# Fitting a nanobody to a NifU family protein

How can a binder grip a surface that mixes hydrocarbon with charge? This site, on a NifU family protein from an Actinomycetes bacterium, consists of helices and an adjoining loop where aliphatic side chains lie close to aspartates. Covering nonpolar surface releases ordered water, but burying a charge without a partner is costly.

Target sequence: MSEQATLIEGNLTDLSTALAADGYRLSVADVSAHGLRLDIEALSDACPDCLVPPPVMETIVRAAIPDADRFTTIDITYPEAATTHG

Starting nanobody (VHH): QVQLQESGGGLVMTGGSLRLSCAVSGRDANRLVLAWFRQAPGKEREFVSGMRWSDGRTYSADSVKDRFTISRDKTKNTVYLQMNSLKPEDTAVYYCAADDSEDRMIIPVDIEYDYWGQGTQVTVSS

The structures and binding outcomes described here come from a structure prediction model, not from experiment. Numbering runs sequentially along each chain, without an antibody scheme. Each round mutates the incumbent, the best nanobody so far, and is judged against it.

## Round 1: R57K+E112F

R57 in CDR2 only grazes target A21 and D22, while E112 in CDR3 lies against target V56 and I60. The double mutant ranks better and becomes the incumbent.

K57 packs against target A21 and hydrogen bonds to its backbone, and F112 covers target V56, T59 and I60. Nearby contacts shift too, with framework D62 reaching target T13 and D14. Removing a carboxylate from a nonpolar patch plausibly helps, but either mutation could be responsible.

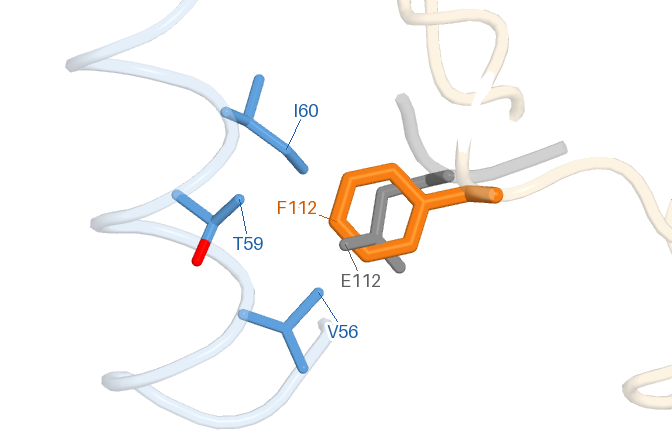
E112F beside target V56, T59 and I60, with the old side chain in gray, the new one in orange and target residues in blue. Here and below, any dashes link polar atoms that lie close in one sampled model; some don't hold up in repeat predictions, and the text doesn't count them.

## Round 2: Y59M

Y59 in CDR2 rests on the helix at target T17 and A18. Methionine here is predicted to stabilize the complex and is carried forward.

M59 touches the same residues, so the contacts alone do not explain the gain. A slimmer side chain may fit this surface more easily than a ring.

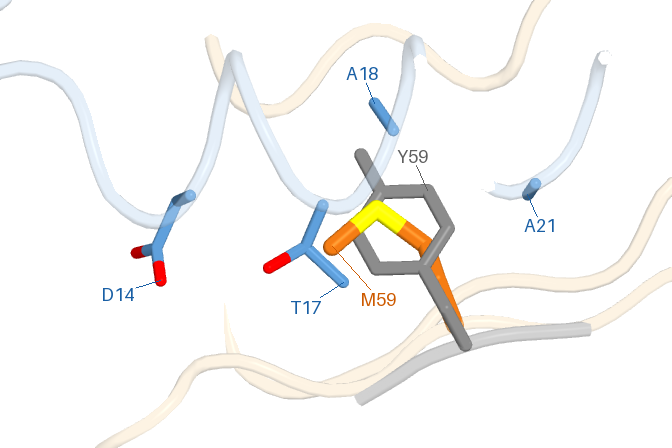
Y59M with target D14, T17, A18 and A21.

## Round 3: M105K

M105 in CDR3 sits among target L19, L51, V52 and M57, and forms a backbone hydrogen bond with target C50. The lysine variant ranks far worse and is dropped.

The model cannot place it confidently on the target. Lysine resembles methionine in length, but its charged tip would probably be stranded in this hydrophobic pocket.

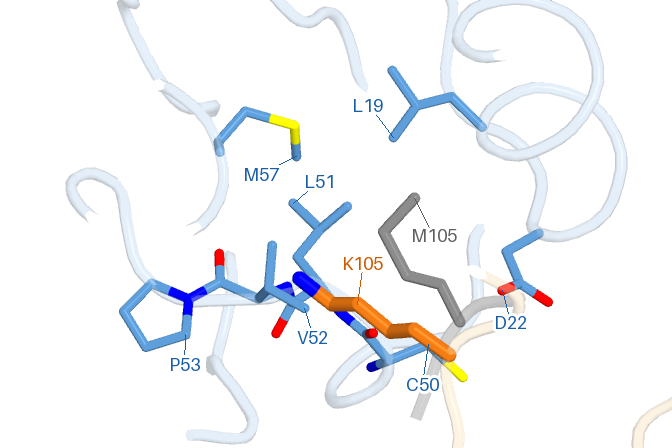
M105K, overlaid on the incumbent's pose, with target L19, D22, C50, L51, V52, P53 and M57.

## Round 4: T58S+M59I+D103Y

In CDR2, T58 brushes target A21 and M59 lies on target T17 and A18. D103 in CDR3 has only glancing contact with target C50 and H85. The triple mutant scores above the incumbent and replaces it.

S58 has no persistent contact, I59 keeps methionine's partners, and Y103 spreads over target V52, P53 and V56. R104 gains packing against target C50, while M105 loses its hydrogen bond there and its contact with target L51. The added aromatic packing is an attractive explanation, though no mutation is isolated.

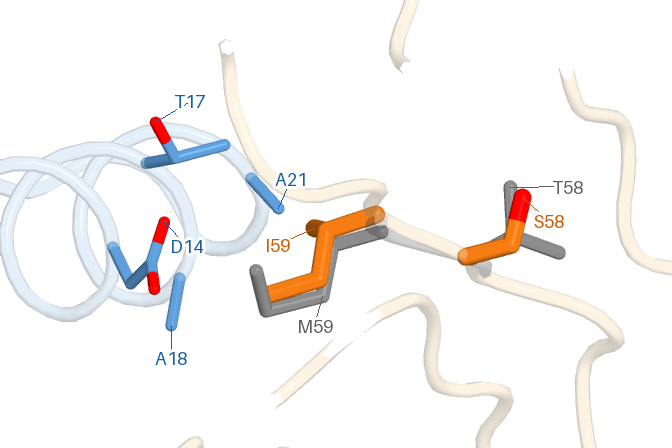
M59I and T58S with target D14, T17, A18 and A21.

## Round 5: F112L

F112 spans target V56, T59 and I60. With leucine, the ranking is essentially unchanged, and phenylalanine stays.

L112 reaches only target I60, but V109 now touches that residue too, and M105 regains its hydrogen bond to target C50. These adjustments may offset the lost coverage, suggesting that a ring is not required.

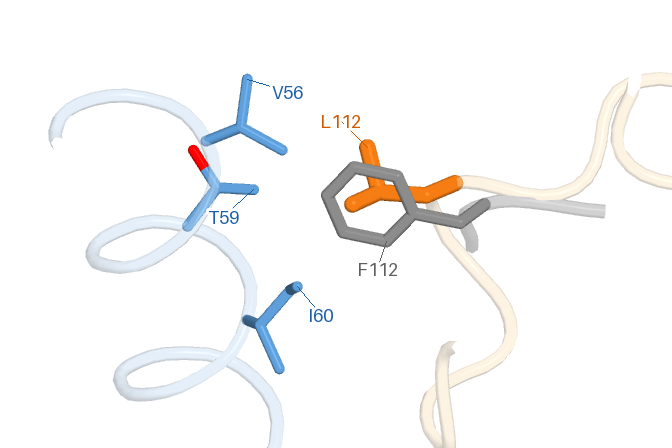
F112L with target V56, T59 and I60.

## Round 6: Y103F+I107L

Y103 covers target V52, P53 and V56, and I107, also in CDR3, packs against target I60. The pair is predicted to destabilize the complex and is not kept.

F103 retains tyrosine's contacts, whereas L107 merely skims target V52 and I60, and M105 loses target M57. Altered branching at 107 may loosen the packing, although the missing hydroxyl at 103 could also matter.

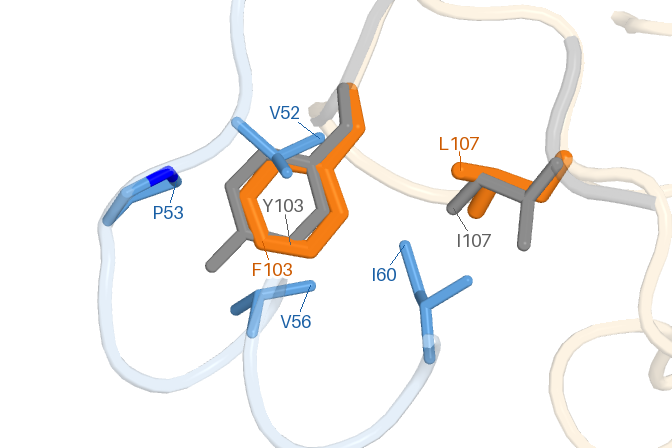
Y103F and I107L with target V52, P53, V56 and I60.

## Round 7: Y103S+R104E

Next to Y103 and its nonpolar patch, R104 forms a salt bridge with target D49 and leans on target C50. This variant scores far below the incumbent.

S103 makes only fleeting contacts, and E104 holds none steadily. Lost ring packing and an acid placed near target D49 are both likely costs, and this round cannot separate them.

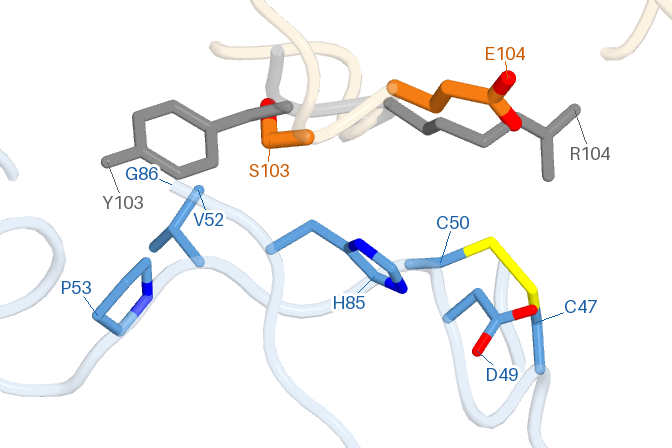
Y103S and R104E with target C47, D49, C50, V52, P53, H85 and G86.

## Round 8: I59V

I59 lies against target T17 and A18. Valine ranks about level with it, so the incumbent stands.

V59 keeps both contacts, suggesting that isoleucine's extra carbon adds little on this surface.

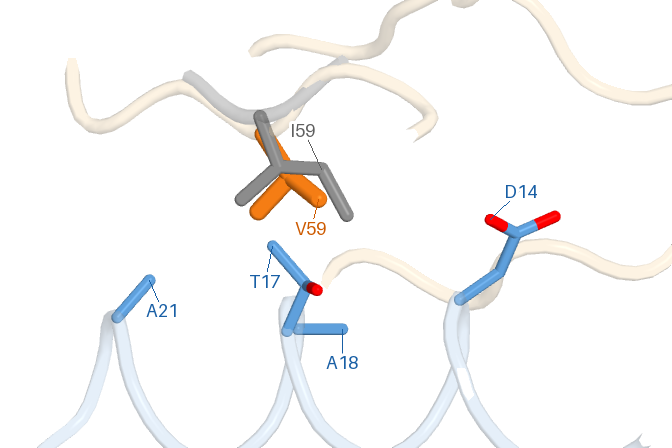
I59V with target D14, T17, A18 and A21.

## Round 9: R52K+R104L+I107V

R52 in CDR2 pairs with target D22, R104 pairs with target D49, and I107 touches target I60. By the model, the mutant is less likely to bind, and it is set aside.

K52 and V107 keep their partners, and K57 also pairs with target D22. However, L104 cannot form a salt bridge, Y103 loses target V56, and F112 loses target T59. The missing ion pair may contribute, but so may either conservative substitution.

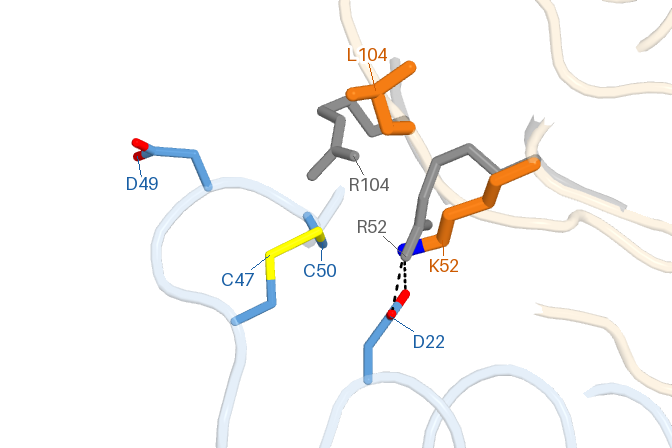
R104L and R52K with target D22, C47, D49 and C50.

## Round 10: P108K

P108 in CDR3 nestles against target D14, L15 and A18. Lysine is predicted to destabilize the complex greatly and is rejected.

No reliable pose emerges, despite the nearby aspartate that lysine might pair with. Proline probably supplies both a compact nonpolar contact and a backbone restraint that shapes the loop.

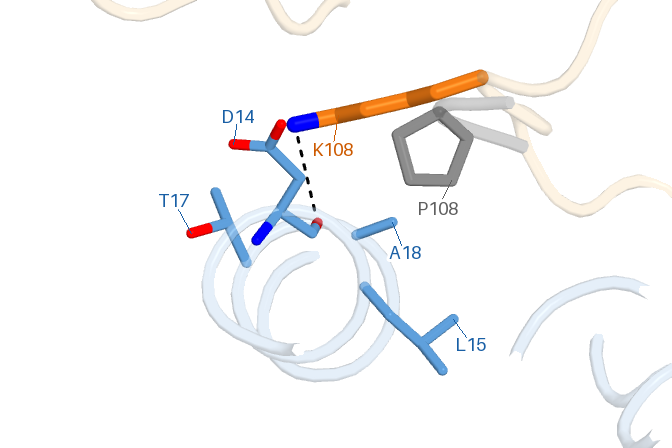
P108K with target D14, L15, T17 and A18.

## Round 11: R52E+I59G+P108G

All three original residues meet one target helix: R52 at D22, I59 at T17 and A18, and P108 at D14, L15 and A18. The variant ranks far below the incumbent.

Its placement is uncertain, leaving no contacts to interpret. Glutamate could repel target D22, while the glycines remove packing surface and add flexibility.

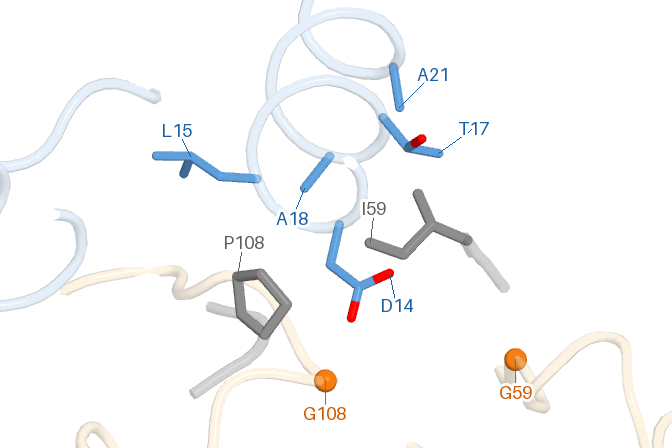
P108G and I59G with target D14, L15, T17, A18 and A21.

## Round 12: R104Y+P108L+F112N

R104 pairs with target D49, P108 sits on target D14, L15 and A18, and F112 covers target V56, T59 and I60. The model rates this combination much less likely to bind, so the incumbent remains.

There is no trustworthy pose. Losing a salt bridge, proline's rigidity or a hydrophobic cover could each contribute.

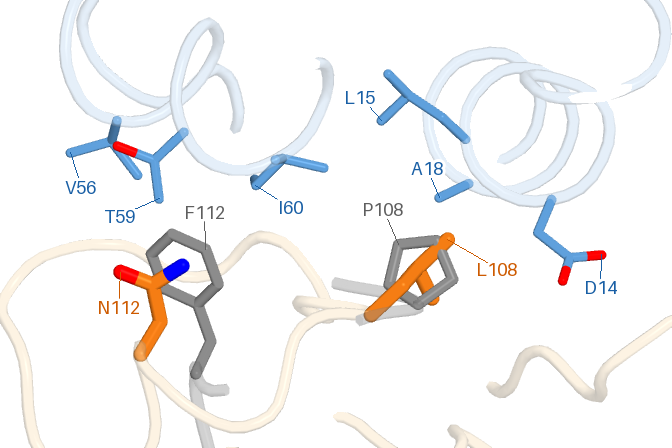
P108L and F112N with target D14, L15, A18, V56, T59 and I60.

## Round 13: M105I

In the incumbent, M105 contacts target L19, V52 and M57. Isoleucine scores far lower and is discarded.

I105 retains only target L19, and F112 slips off target V56. Hydrophobicity alone seems insufficient: isoleucine branches near the backbone and lacks methionine's reach. Taken with M105K, this suggests a pocket that needs both length and neutrality.

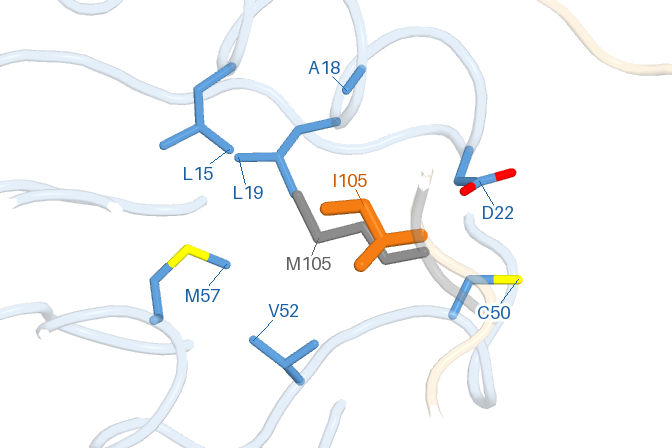
M105I with target L15, A18, L19, D22, C50, V52 and M57.

## Round 14: I59Y+M105I+F112E

I59 rests on target T17 and A18, M105 occupies the pocket at target L19, and F112 lies over target V56, T59 and I60. Together the mutations rank far worse and are not adopted.

The model settles on no dependable arrangement. M105I is very costly alone, so this says little about restoring the starting residues at 59 and 112.

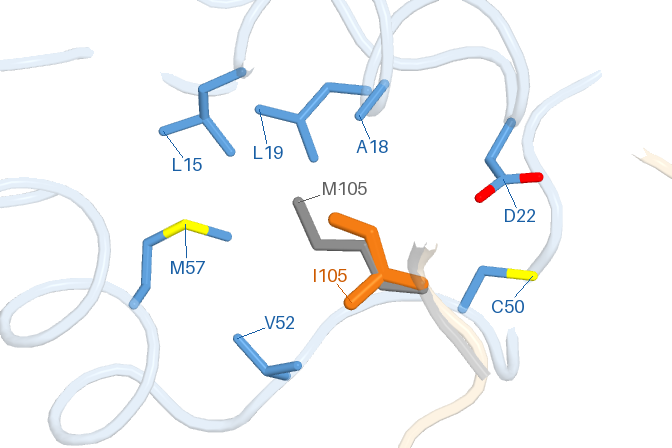
M105I with target L15, A18, L19, D22, C50, V52 and M57.

## Round 15: R52Q+I59Y+M105I

R52 bridges to target D22, I59 meets target T17 and A18, and M105 touches target L19, V52 and M57. A large predicted destabilization leaves the incumbent in place.

Again the pose is unresolved. Glutamine cannot form the salt bridge, but M105I could account for the drop by itself.

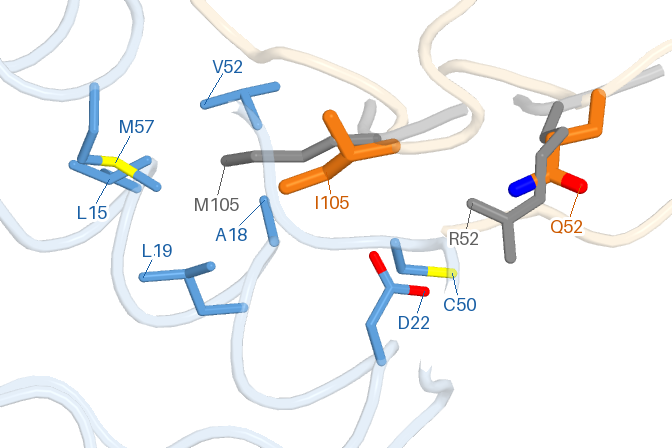
M105I and R52Q with target L15, A18, L19, D22, C50, V52 and M57.

## Round 16: I111T

I111 in CDR3 packs against target A63. Threonine scores about the same and is not carried forward.

T111 scarcely reaches that alanine, so the contact appears to contribute little.

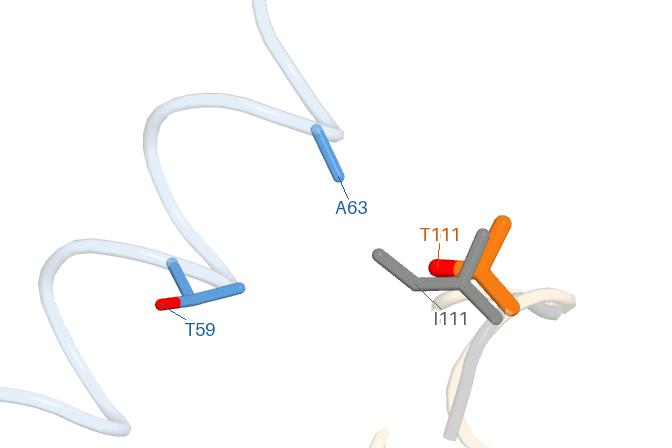
I111T with target T59 and A63.

## Round 17: R52K

R52 forms the salt bridge with target D22. Lysine alone ranks worse, and arginine is retained.

K52 keeps the bridge, K57 joins it, and D62 gains a backbone hydrogen bond to target D14, so the contacts do not explain the decline. Arginine's planar guanidinium may meet the carboxylate with better geometry. R52K may therefore also account for some of the loss in round 9.

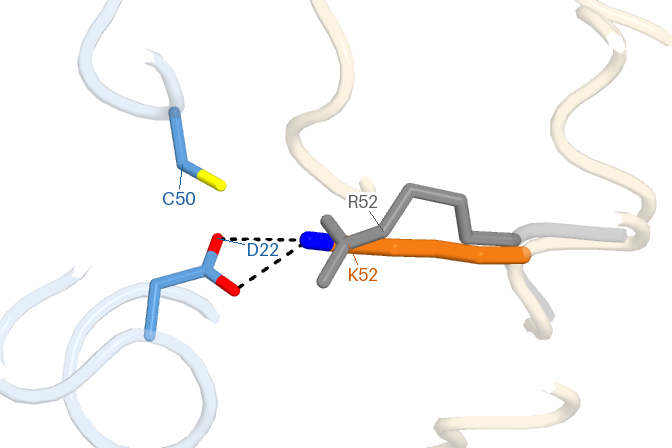
R52K with target D22 and C50.

## The resulting design

The best design comes from round 4 and carries R57K+T58S+Y59I+D103Y+E112F. It ranks far better than the start, with a confidently predicted interface.

Final sequence: QVQLQESGGGLVMTGGSLRLSCAVSGRDANRLVLAWFRQAPGKEREFVSGMRWSDGKSISADSVKDRFTISRDKTKNTVYLQMNSLKPEDTAVYYCAADDSEYRMIIPVDIFYDYWGQGTQVTVSS

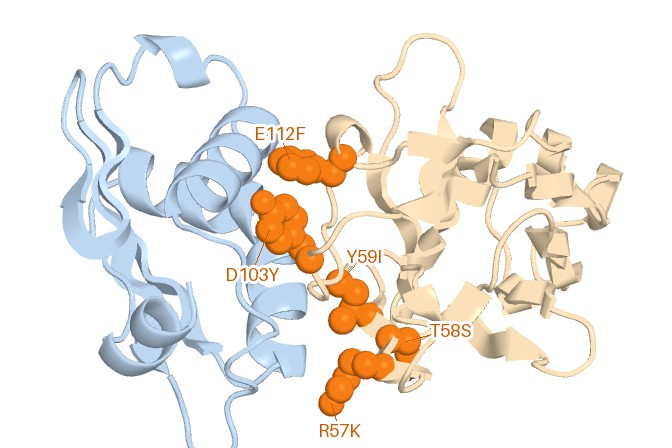
The final complex, with the target in pale blue, the binder in pale orange and side chains that differ from the start as orange spheres.

## What this target wants

The predictions favor a hydrophobic CDR3 core flanked by salt bridges. Single mutations make the strongest case for M105, long and uncharged among target L19, V52 and M57, and for P108, compact and rigid against target D14, L15 and A18. They also favor arginine over lysine at 52, facing target D22.

Evidence from combined mutations supports an aromatic residue at 103 over target V52, P53 and V56, arginine at 104 beside target D49, and isoleucine at 107 against target I60. K57 reaches the backbone of target A21, though its separate contribution is unknown.

Other positions allow more freedom. Methionine, isoleucine or valine suits 59, phenylalanine or leucine suits 112, and 111 tolerates threonine. The predictions argue against charge or branching near the backbone at 105, replacing the proline at 108, and, less directly, placing acids opposite the target's aspartates or on its nonpolar patches.